Fitting a minibinder to a HicB antitoxin

The surface this binder covers has two parts: a helical face where acidic side chains surround a hydrophobic patch, and a neighbouring stretch of strands and loops. It belongs to a HicB family antitoxin from a type II toxin-antitoxin system of Bacillales, and the sequence may represent just one domain.

Target: MKKEFKQTAVFYYEHHYAKKGDYQIHVRFPDLLALGLPAFTVGNSLEDAIEAAKEILEMMVECAEEDGIVLPDPTPIEMIQIDRGFDLDAPPFRILVEHVSIYL

Starting binder, 77 residues: MPRRRGRLLYLVRDADGRVLDVTRRDEDVDIDDFFRRLGAREIYGQRTRNFEFRVFEAEDDDDGDRFRRYIIVRLER

Co-folded model of the target and the binder:
Amino acid sequence: MKKEFKQTAVFYYEHHYAKKGDYQIHVRFPDLLALGLPAFTVGNSLEDAIEAAKEILEMMVECAEEDGIVLPDPTPIEMIQIDRGFDLDAPPFRILVEHVSIYL
Amino acid sequence: MPRRRGRLLYLVRDADGRVLDVTRRDEDVDIDDFFRRLGAREIYGQRTRNFEFRVFEAEDDDDGDRFRRYIIVRLER
């Protein structure tokens, strides 16, 4: 029987540099990034970004198991800190905070 | 050196932080030669039963101030 593994992701919407009206969505998992795992990806729509986020999350679980890292409970959505000083030189025009789930 | 199949993320930003290129695709690479020629620095590496996972960060080749980041996932089968 498969179990749900859930993490909190931040979706940063950034305008495409050349294609007017286009954008991409950068995804970061702050709880996993804090552990030194490279838990980030990108998509060209919310649907694509969610699928990419699930893919990276699956890989992070396997990497963590190999290193013996116990993955933390996700920080609740309302507790996630979104800092103006996050490492994006071009500020996003929309930010979404949501859970992403995979089944192991 | 043999080429290996990877699931890759290419993310390139210019010096102003604008995203110049975003690609996720499968690609056959000689991974060490590929990232050596880009001047890329490995910032993460792990080998699991199913894949080898490595992340590289590269600096721009025009004037040295831009960042390029790549994710390599290799499937061992």

Nothing here has been assayed; every structure and every effect on binding is a model's prediction. Each variant is built on the running best and compared with it.

The first variant is N50H/F53Y. Binder N50 hydrogen-bonds to target E62, and F53 sits among the target's P38, I56, M59, M60 and C63. When the pair is introduced, the predicted complex is far weaker. No reliable pose emerges. Tyrosine may be pushing a hydroxyl into a greasy pocket, though the histidine could also contribute.

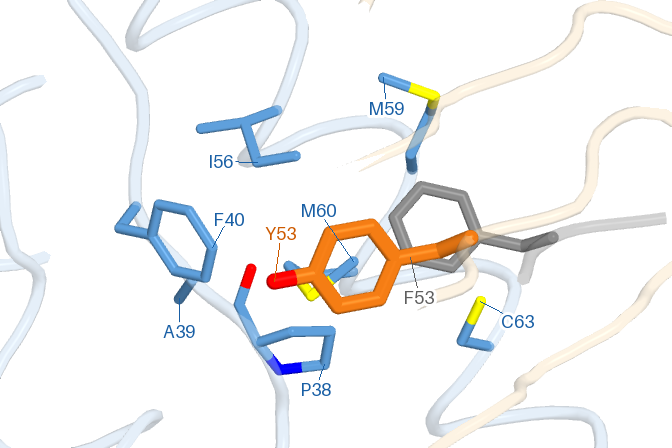
F53Y beside target P38, I56, M59, M60 and C63, with the old side chain gray, the new one orange and target residues blue. Here and below, any dashes link polar atoms that lie close in one sampled model; the text goes by what most predictions agree on, which may be fewer bonds.

Next comes L9N/Y44V/Q46K. Binder L9 rests on target V42, Y44 on L37, P38 and C63, and Q46 lies against C63 and E66 while hydrogen-bonding to D67. Predicted affinity is sharply reduced. The binder has no dependable placement, plausibly because it gives up a nonpolar contact, a broad ring and a hydrogen bond all at once.

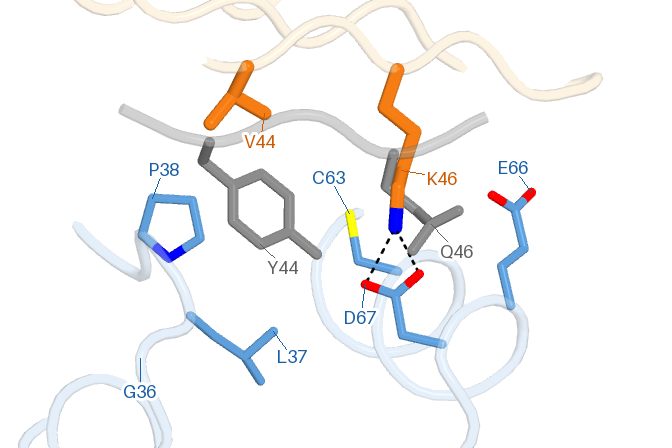
Y44V/Q46K with target L37, P38, C63, E66 and D67.

In R13K/A15D/Y44F, binder R13 starts out salt-bridged to target E14, A15 has no steady partner, and Y44 covers the target's L37, P38 and C63. The binder is expected to lose much of its affinity relative to the running best. Its pose becomes uncertain. Arginine's reach or tyrosine's hydroxyl may matter, or the added aspartate may be unwelcome near an acidic target.

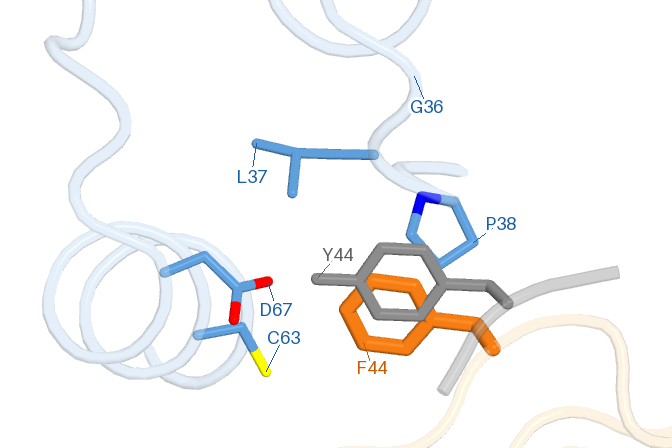
Y44F with target L37, P38, C63 and D67.

L9I/D16R/T23S alters binder L9, which lies on target V42, D16, which grazes target D89 and A90, and T23, which makes no lasting contact. With these replacements, the modelled complex is tighter. R16 lies against target D87 and D89 and forms a salt bridge with D89, while I9 and S23 touch the target only lightly. Binder R18 also gains target A90, and V22 gains target Q24. Turning likely charge repulsion into attraction is an appealing explanation, although it is not isolated. This variant becomes the running best.

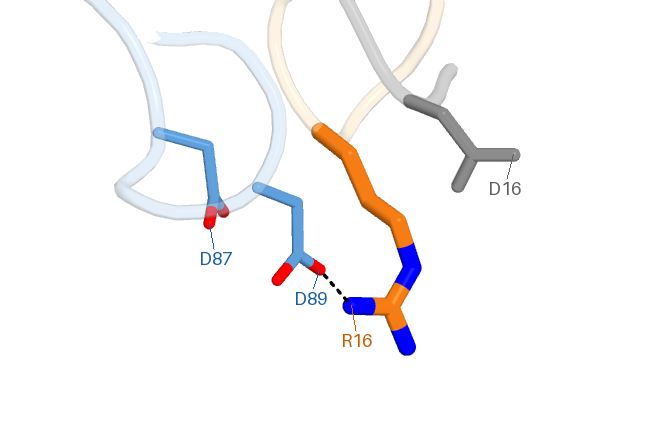
D16R with target D87 and D89.

R24M/R47N follows. Binder R24 hydrogen-bonds to the backbone of target V42, pairs with D48 and rests on A52; R47 just brushes target E66. Computed affinity is greatly reduced. No trustworthy pose remains. Methionine can supply neither the charge nor the hydrogen bond of R24, a likely cost, though the other replacement may share the blame.

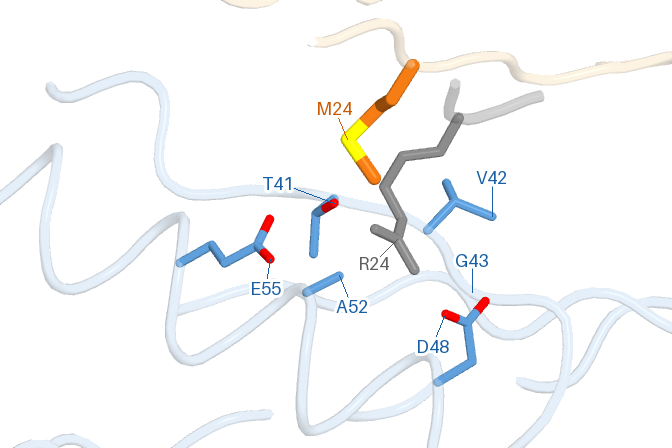
R24M with target V42, D48, A52 and E55.

L11F/F53K changes binder L11, which leans on target H26, and F53, in the target's hydrophobic pocket. The prediction is a large loss in affinity against the running best. The model cannot settle on a pose. Burying a charge among methionines and isoleucine is probably expensive, and the larger ring at binder position 11 may add crowding.

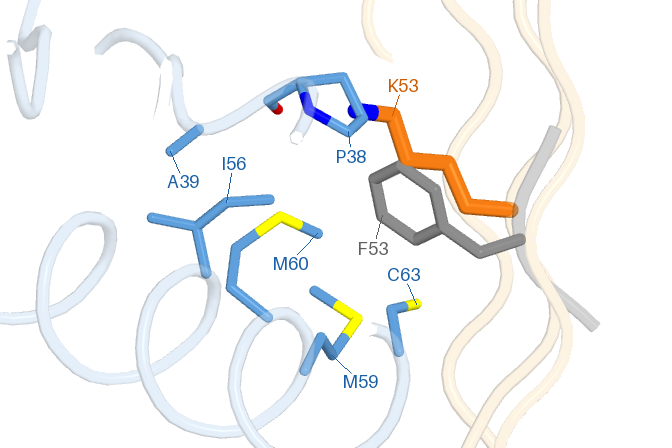
F53K with target P38, I56, M59, M60 and C63.

In R7L/L20V, the outgoing binder R7 forms a salt bridge with target E55, and L20 skims target H16 and A18. When both are introduced, the predicted complex is tighter. L7 rests against E55, V20 keeps the same light contacts, and binder R24 picks up a salt bridge to E55. Perhaps one arginine serving two acids suits this spot better than two arginines close together, though valine's share is unknown. Both replacements join the running best.

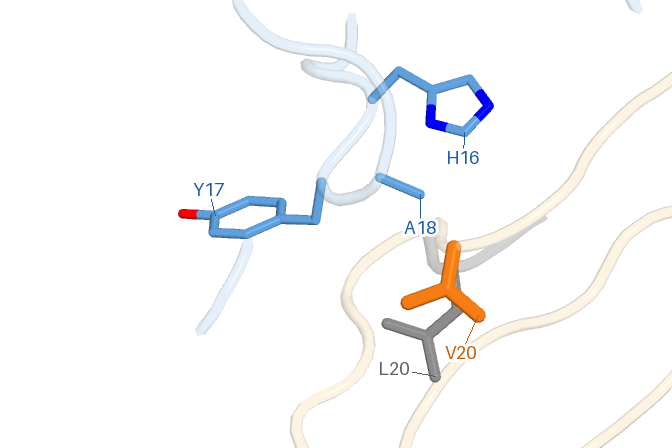
L20V with target H16, Y17 and A18.

L7F/R47K replaces binder L7, now lying on target E55, and R47, at the fringe of target E66. Predicted affinity is reduced. F7 only grazes E55 and K47 stays marginal, although binder R16 gains a backbone hydrogen bond with target D89. The rigid ring may fit less snugly than leucine. The running best is unchanged.

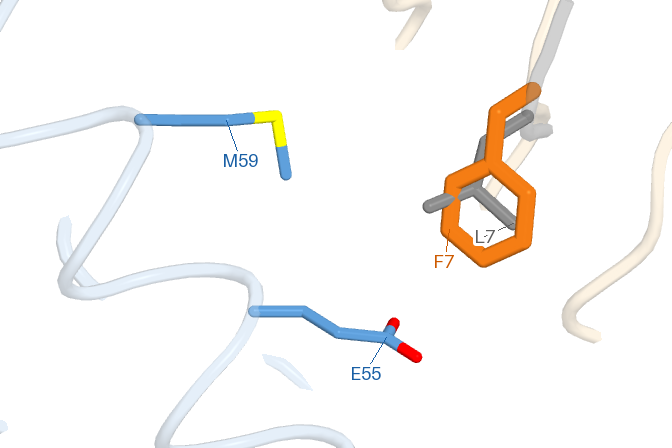
L7F with target E55 and M59.

R18A/F51Y/F53D involves binder R18, which contacts target Y17 and A90, F51, which covers target M59, E62 and C63, and the pocket residue F53. The binder is expected to fall far below the running best in affinity. No convincing pose is found. Aspartate is a poor match for a nonpolar hollow ringed by acids, though the other two replacements could matter too.

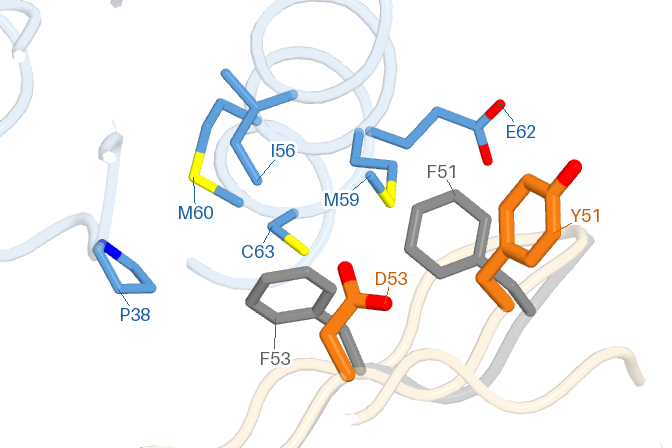
F51Y/F53D with target P38, I56, M59, M60, E62 and C63.

For V22A/D62Y, binder V22 sits against target Q24 and V42, while binder D62 has no steady contact. With this pair, the modelled complex is about as tight as before. A22 keeps only a faint touch and Y62 finds no partner. Binder L11 loses target H26, and R24 trades its hydrogen bond to target V42 for packing against it. This area seems to tolerate some rearrangement, but neither replacement is kept.

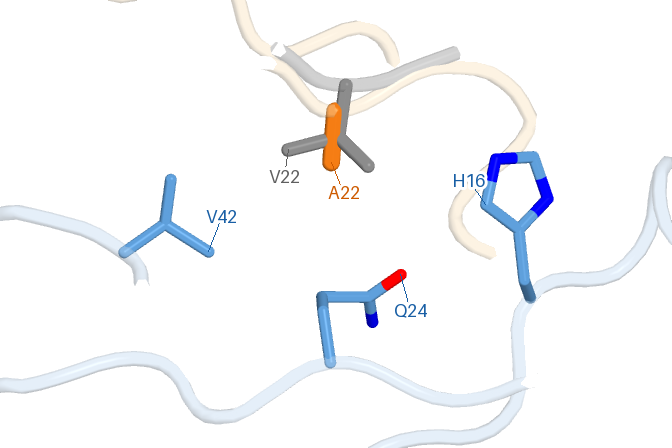
V22A with target H16, Q24 and V42.

L7M/R47H revisits binder L7, on target E55, and R47, which scarcely reaches target E66. Computed affinity is heavily reduced. The pose is no longer reliable, and such modest contacts do not explain so large a drop.

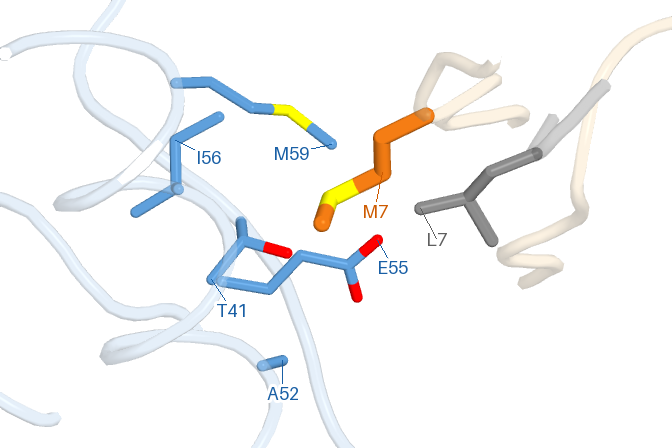
L7M with target A52, E55, I56 and M59.

I9Y/R18W/V20L enlarges three binder residues: I9, just touching target T41 and V42; R18, on target Y17 and A90; and V20, grazing target H16 and A18. The model predicts a steep loss in affinity relative to the running best. It offers no secure pose. Leucine occupied position 20 in earlier well-placed designs, so crowding by the two aromatics is the likelier cause.

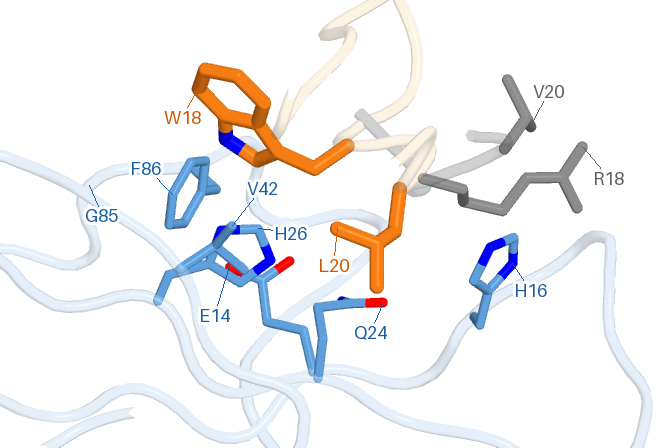
R18W/V20L with target E14, H16, Q24, H26 and V42.

In N50R/R68I, binder N50 begins hydrogen-bonded to target E62, and R68 has no regular partner. When these are introduced, the predicted complex is essentially no different. R50 forms a salt bridge with E62, I68 makes no steady contact, and binder R16 adds a backbone hydrogen bond with target D89. One polar link to E62 seems about as good as the other. The running best stays.

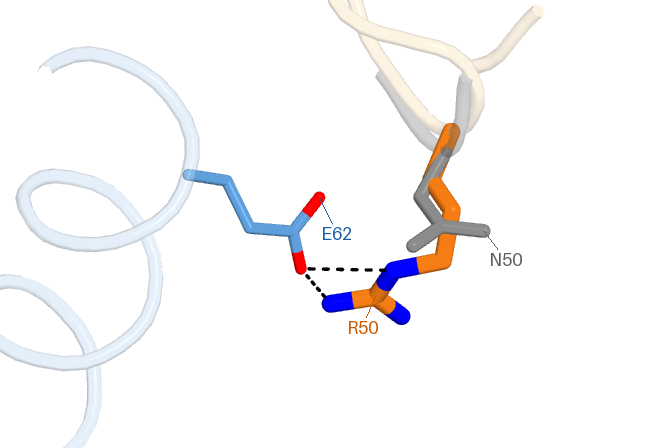
N50R with target E62.

R13A/R16N replaces the binder arginines that pair with target E14 and D89, respectively. Predicted affinity is much reduced. The binder adopts a different pose, with A13 lacking a steady contact and N16 making a backbone hydrogen bond to target Q24. The two salt bridges probably help hold this end in place, though their separate roles are unresolved.

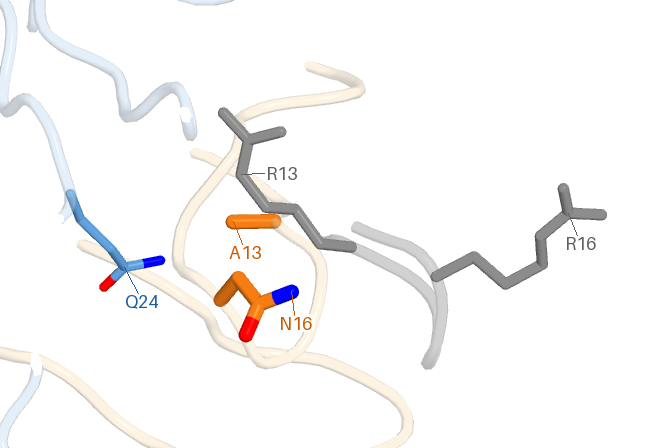
R13A/R16N with target Q24.

L11M/A15V/T48R changes binder L11, against target H26, A15, without a steady partner, and T48, which hydrogen-bonds to target E62 and nestles against C63 and E66. The binder is expected to show a large loss in affinity compared with the running best. Its placement is uncertain. Despite the nearby acids, arginine may be too long for a spot that threonine fits, though it is not tested alone.

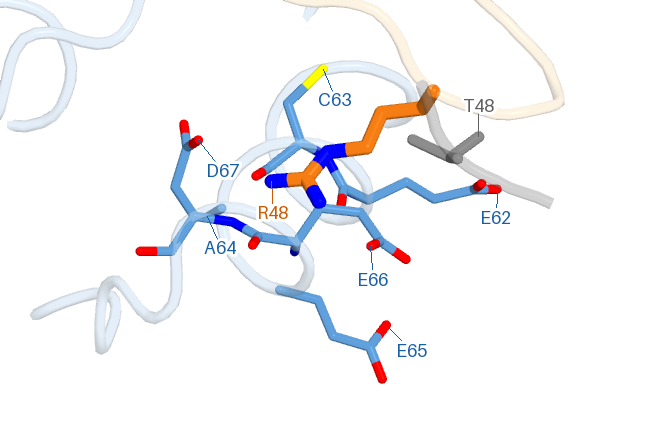
T48R with target E62, C63, E66 and D67.

I9F/R24E/F51M alters binder I9, lightly touching target T41 and V42; R24, bridging target D48 and E55; and F51, over target M59, E62 and C63. With all three, the modelled complex is far weaker. No credible pose appears. A glutamate facing two acids should be repelled, and the gain of one ring and loss of another may compound that.

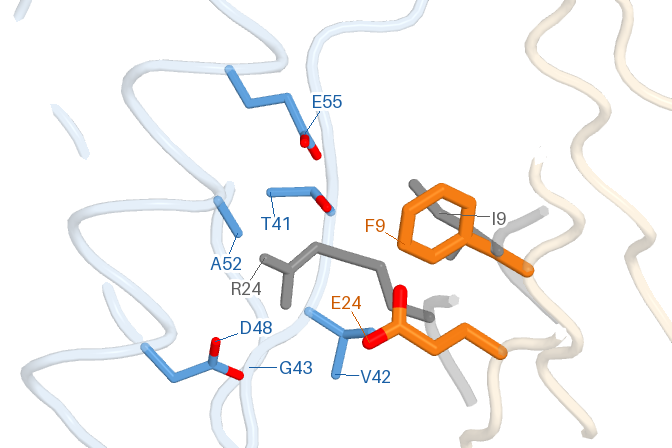
I9F/R24E with target T41, V42, D48, A52 and E55.

The best design overall carries R7L/L9I/D16R/L20V/T23S. It is predicted to bind far better than the start, with a confidently modelled interface.

Final binder: MPRRRGLLIYLVRDARGRVVDVSRRDEDVDIDDFFRRLGAREIYGQRTRNFEFRVFEAEDDDDGDRFRRYIIVRLER

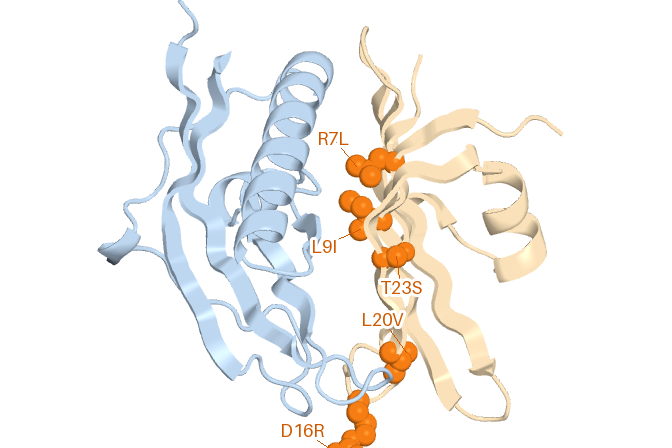
The final complex, target pale blue and binder pale orange, with side chains that differ from the start as orange spheres.

Because replacements always came in groups, what this target wants has to be inferred. The predictions favor a nonpolar core, with binder F53 in the pocket of target P38, I56, M59, M60 and C63, and F51 beside it. Every variant with a hydroxyl or charge at position 53 fares badly. At the rim they favor hydrogen-bonding side chains: binder Y44 and Q46 toward target D67, and a compact T48 toward target E62, with asparagine or arginine at 50.

They also favor arginines facing particular acids: binder R24 at target D48 and E55, R13 at E14, and R16 at D89. Along the binder's first two strands, modest aliphatic side chains do best, namely L7, I9, L11 and V20, with valine or alanine at 22. The predictions argue against adding aromatic bulk there, stripping or reversing those three positive charges, and putting anything polar into the hydrophobic pocket.